The target was zinc finger BED domain-containing protein 4 from Clupeocephala, a group of bony fishes, and the sequence used may represent a single domain. The site was a mostly helical surface combining hydrophobic side chains with several acidic ones.

Target sequence: MVRDALKVMKATLDKVKGMVEFFHKSTRATEKLKSTQRQMDMPELRLKQDCATRWNSTLYMLKRVLESKDAIISTLALINAHIDALDQEEWEALQETCTVLELFEQVTVEISSERYI

Starting binder, a 65-residue minibinder with two helices: SREERKIFYAILAAKALQMERVRERYRRLRGGRNEEDREELRRVAREAQEIRDSLFEIVKAASGQ

All structures and effects on binding described here came from computation rather than experiment. Each variant was compared with the parent sequence, meaning the best design up to that point.

## Variant 1: I11V/R23K/R52W

I11V/R23K/R52W was predicted to impair binding severely. In the parent, binder I11 lay against target V2, R23 against target V107, and R52 against target W55 and F104. The variant could not be placed reliably on the target, so its contacts were unknown. The bulky tryptophan may have crowded the target's aromatic rings, but the two milder substitutions could also have contributed.

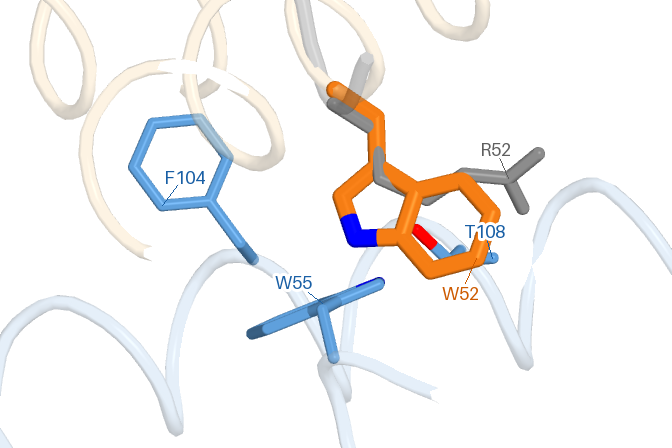
Binder R52W near target W55, F104 and T108, with the old side chain in gray, the new one in orange and target residues in blue. In every panel, a dashed line is a polar contact in that particular model; the discussion ignores those that don't recur across predictions.

## Variant 2: I7F/A16G

With I7F/A16G, predicted affinity decreased. Both positions were in the binder's first helix, where I7 had rested on target M1 and A5, and A16 had only grazed target V100, L103 and F104. No dependable bound structure emerged. Glycine tends to destabilize helices and phenylalanine needs more room than isoleucine, so either could have been responsible.

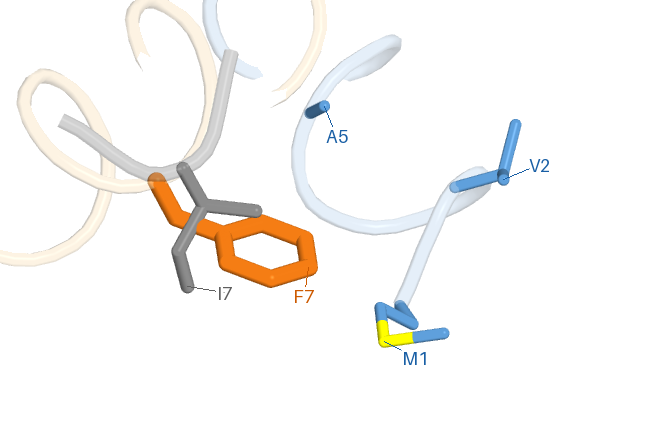
Binder I7F beside target M1, V2 and A5.

## Variant 3: F8V/A16E/I58F

The modelled interaction got weaker with F8V/A16E/I58F. Binder F8 had packed against target M9, whereas the smaller valine met target A5. On the second helix, F58 kept the isoleucine's contact with target L6 and also reached M9. Binder E16, like the alanine, only skimmed target V100, L103 and F104. Losing the ring at position 8 or putting a charge beside that hydrophobic patch may have outweighed the added contact.

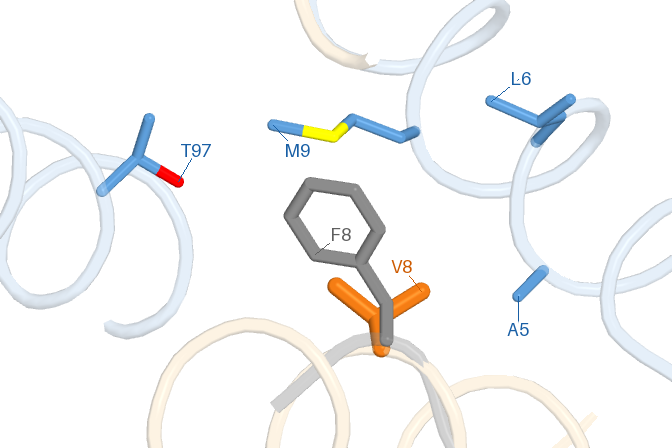
Binder F8V with target A5, L6, M9 and T97.

## Variant 4: L12A/A16E/R23K

L12A/A16E/R23K was expected to hurt binding. Binder L12 had covered target T97 and V100, with A16 at the edge of the same patch and R23 on target V107. The variant's position on the target was uncertain. Alanine probably left the leucine's space unfilled, although A16E and R23K had each already appeared in an unfavorable combination.

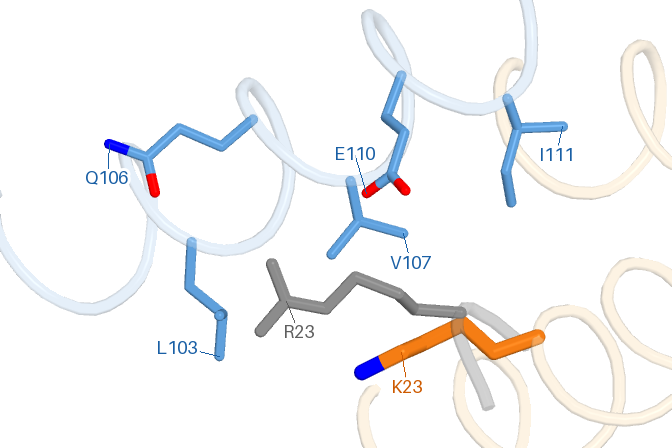
Binder R23K with target L103, Q106, V107, E110 and I111.

## Variant 5: M19V/V22Y

Predicted affinity fell sharply with M19V/V22Y. Binder M19 had stretched across target F104 and V107, while V22 made only glancing contact with target I111. The modelling gave no trustworthy complex. A short, branched valine may have lacked methionine's reach, or tyrosine may have been too large for position 22.

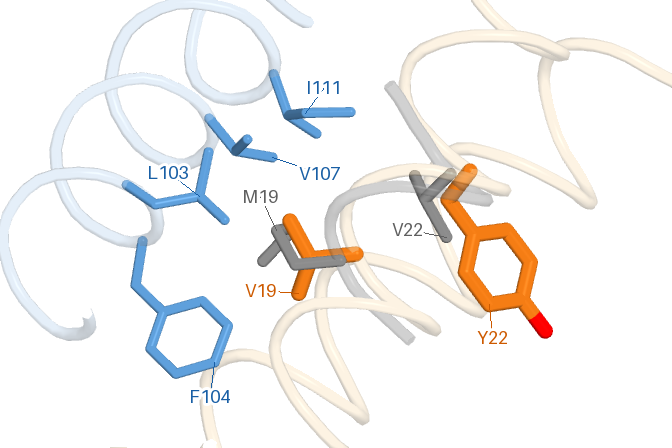
Binder M19V/V22Y with target L103, F104, V107 and I111.

## Variant 6: Y26K/I51A

Y26K/I51A made the modelled interaction much weaker. Binder Y26 had packed against target E110, I111 and E114, hydrogen-bonding to E114 and the backbone of E110. Binder I51 had touched target F104. No reliable binding arrangement was found. Although lysine could in principle pair with the glutamates, both substitutions removed hydrophobic surface, a plausible cause of the loss.

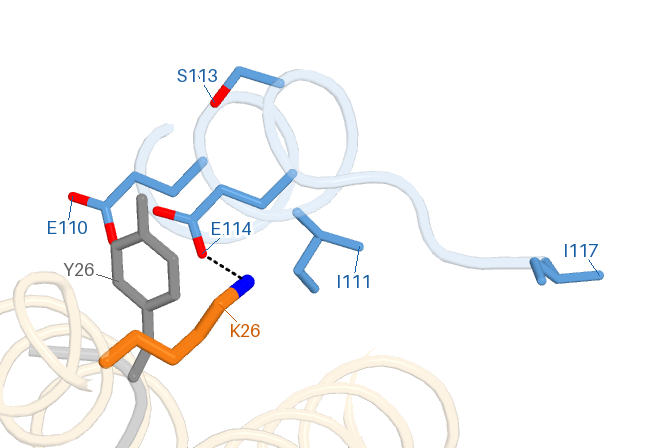
Binder Y26K with target E110, I111, S113, E114 and I117.

## Variant 7: R52Y

R52Y alone was predicted to impair binding greatly. The binder's arginine had lain against target W55 and F104, and with tyrosine the complex could no longer be modelled with confidence. Together with the earlier variant containing R52W, this suggested that a rigid aromatic ring fitted poorly where a flexible chain had been accommodated.

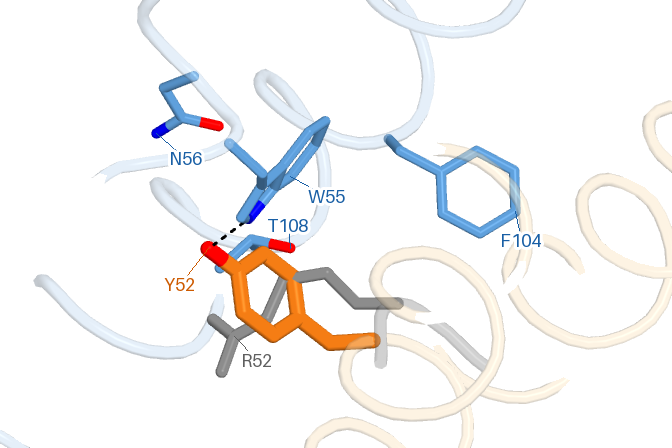
Binder R52Y with target W55, N56, F104 and T108.

## Variant 8: R5Y

R5Y was predicted to improve binding greatly. Binder R5 had packed against target V8 and E89 and formed salt bridges with E89 and E90. Tyrosine gave up the salt bridges, kept the packing and added target A93. Its ring probably covered this partly hydrophobic spot better, and exposed salt bridges often contribute little because water competes for the charges.

Elsewhere, binder F8, I58 and V59 gained contacts with target A93, M9 and L13, respectively. Binder I11 lost target V2, A62 lost target M9, and Y26 lost its hydrogen bond to target E114. R5Y was carried forward into the parent sequence.

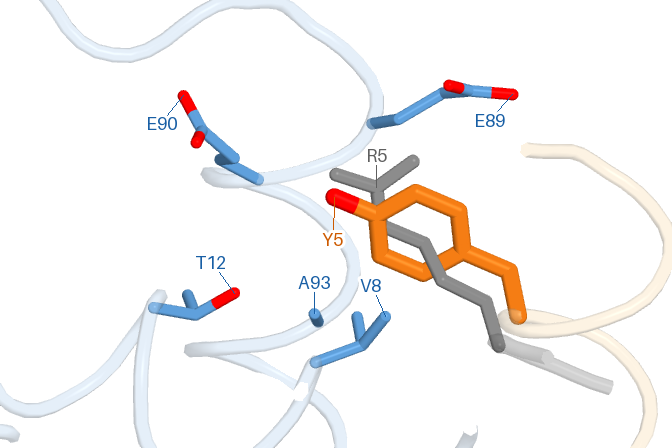
Binder R5Y with target V8, T12, E89, E90 and A93.

## Variant 9: R52T

R52T left predicted affinity essentially unchanged. In the current parent, binder R52 packed against target F104. Threonine touched both F104 and W55, while binder M19 lost contact with target L103. Position 52 thus appeared to need neither a positive charge nor a long side chain, consistent with ring bulk having been the earlier problem. The parent kept R52.

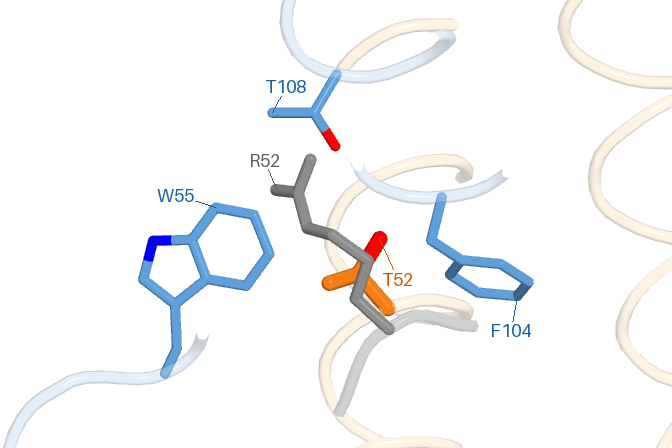
Binder R52T with target W55, F104 and T108.

## Variant 10: E4N/A62V

The modelled interaction got stronger with E4N/A62V. Binder E4 had placed its negative charge close to target D4. Neutral asparagine retained the packing on target D4 and V8 and added A5. Binder A62 had no persistent contact in the parent, whereas valine nestled against target L6, M9, K10 and L13. Relief of charge repulsion and better hydrophobic filling were both plausible, and could not be separated.

Binder Y5 also gained packing on target M9 and a hydrogen bond to target T12, and F8 reached target L6. Binder F8 and Y9 lost target A93, and L12 lost target E96. Both substitutions joined the parent sequence.

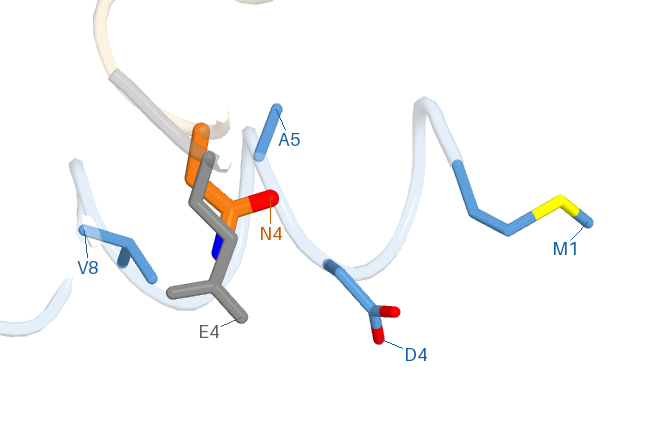
Binder E4N with target M1, D4, A5 and V8.

## Variant 11: L12A/I51T

L12A/I51T was expected to hurt binding badly. It shortened binder L12, which sat on target T97 and V100, and put a smaller, polar residue in place of I51, which met target F104. The variant had no well-defined placement. Every variant that had trimmed either residue fared poorly, suggesting that their hydrophobic bulk mattered, though neither was changed alone.

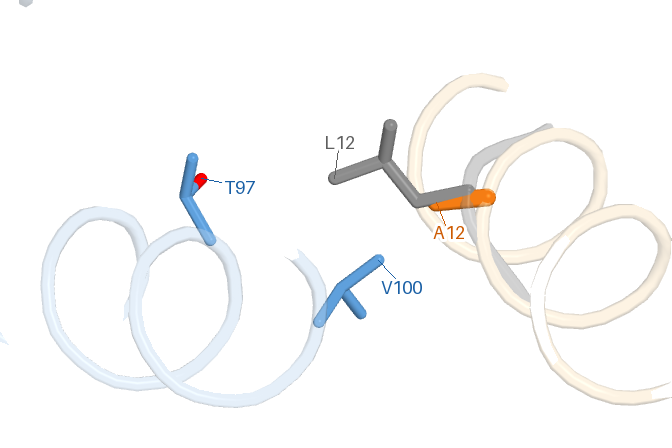
Binder L12A with target T97 and V100.

## Variant 12: Y9W/R52K

Predicted affinity decreased with Y9W/R52K. Binder Y9 had packed against target E96, and tryptophan spread over E92 and A93 as well. Binder R52 had by now settled against target T108, but lysine only brushed T108 and F104. Binder Y26 regained its hydrogen bond to target E114, while Y5 lost target M9. Looser packing at positions 5 and 52 may have contributed, but the larger footprint at position 9 brought no net benefit in this combination.

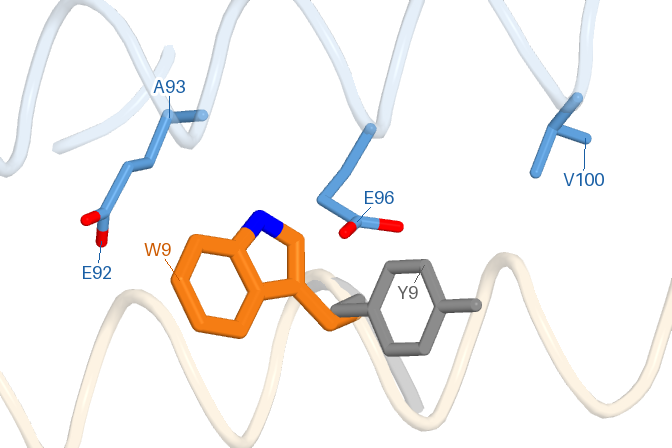
Binder Y9W with target E92, A93, E96 and V100.

## Variant 13: Y9L

Y9L made little difference to the modelled interaction. Leucine preserved the tyrosine's contact with target E96 and added A93, and binder A16 came to rest on target V100. An aromatic ring therefore seemed dispensable at position 9. The parent sequence stayed the same.

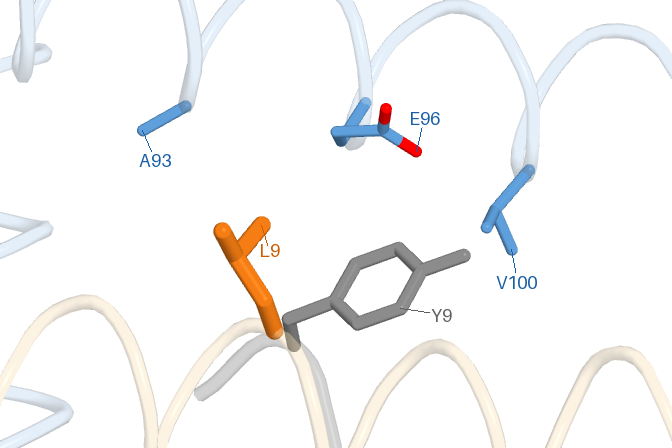
Binder Y9L with target A93, E96 and V100.

## Variant 14: R2S/Y9L/Y26W

R2S/Y9L/Y26W was predicted to improve binding. Binder R2 had leaned on target E89, and serine hydrogen-bonded to it instead. Binder L9 again met target A93 and E96, and A16 again reached target V100. Binder W26 kept the tyrosine's packing on target E110 and I111 but lost the hydrogen bond to the E110 backbone.

Because Y9L alone had been neutral, the gain probably involved the serine's hydrogen bond, the broader tryptophan ring, or the substitutions acting together. All three were carried forward.

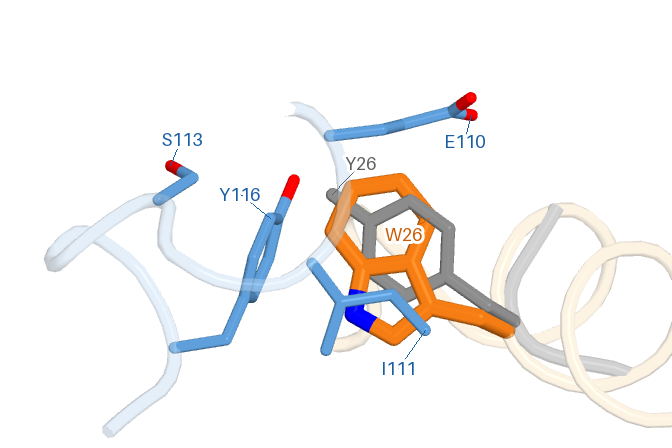
Binder Y26W with target E110, I111, S113 and Y116.

## Variant 15: Y5F/R23Y/V62L

With Y5F/R23Y/V62L, predicted affinity dropped steeply. Binder F5 kept the tyrosine's packing and added target E90, but lacked the hydroxyl that had bonded to target T12. Binder Y23 retained the arginine's contacts with target V107 and E110, adding I111 and a hydrogen bond to E110. Binder L62 touched the same residues as valine.

Binder W26 and R42 gained contacts with target Y116, and R42 bonded to the backbone of target I117. However, binder R27 lost its salt bridge to target E110, and R52 lost target F104. The lost polar interactions or crowding by larger side chains may have mattered, but the contacts did not clearly account for so large a drop.

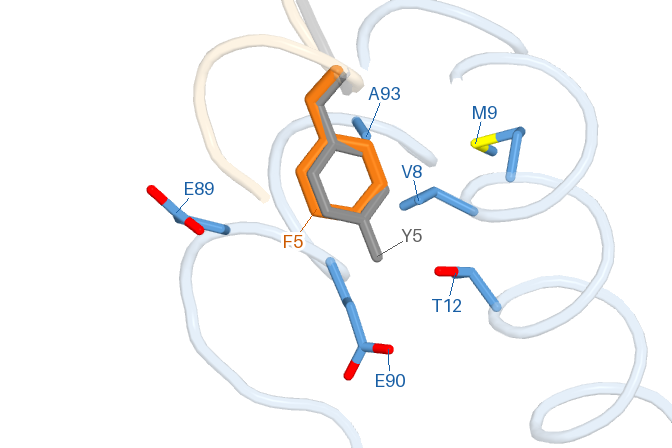
Binder Y5F with target V8, M9, T12, E89, E90 and A93.

## Variant 16: K15H/G31N

K15H/G31N had no appreciable effect on predicted affinity. Binder H15 packed against target F104, as lysine had. In the binder's loop, the backbone of G31 had hydrogen-bonded to target Y116, whereas asparagine made no lasting contact. Binder R52 gained a hydrogen bond to target T108, so small gains and losses may have cancelled. Neither substitution was kept.

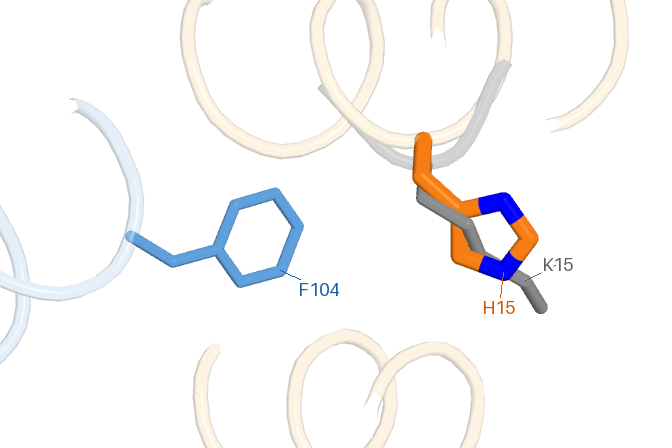
Binder K15H beside target F104.

## The best design and the target's preferences

Variant 14 was the best overall, differing from the start by R2S/E4N/R5Y/Y9L/Y26W/A62V. Its predicted binding was much stronger than that of the starting binder, and its interface was modelled with confidence.

Final sequence: SSENYKIFLAILAAKALQMERVRERWRRLRGGRNEEDREELRRVAREAQEIRDSLFEIVKAVSGQ

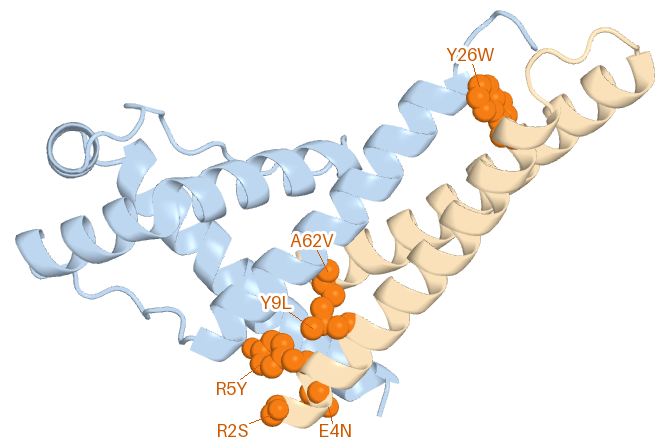
The whole final complex, with the target in pale blue, the binder in pale orange and side chains that differ from the start as orange spheres.

The predictions favored hydrophobic coverage along both binder helices. The clearest preference was for tyrosine over arginine at binder position 5, against target V8, M9, E89 and A93 and within hydrogen-bonding reach of T12. Binder F8 and V62 covered target L6 and M9, L12 covered target T97 and V100, and M19, I51 and L55 gathered around target F104.

Near the target's acidic residues, the favored design had neutral asparagine at position 4 facing target D4 and serine at position 2 bonding to target E89. It also had a large aromatic at position 26 on target E110 and I111, with binder R27 and R30 forming salt bridges to E110. Position 9 accepted tyrosine or leucine, and position 52 accepted arginine or threonine.

The predictions argued most directly against an aromatic ring at binder position 52. On evidence from combined substitutions only, they also disfavored shrinking the hydrophobic residues at positions 8, 12, 19 and 51, putting glycine or glutamate at 16, and replacing the ring at 26 with lysine.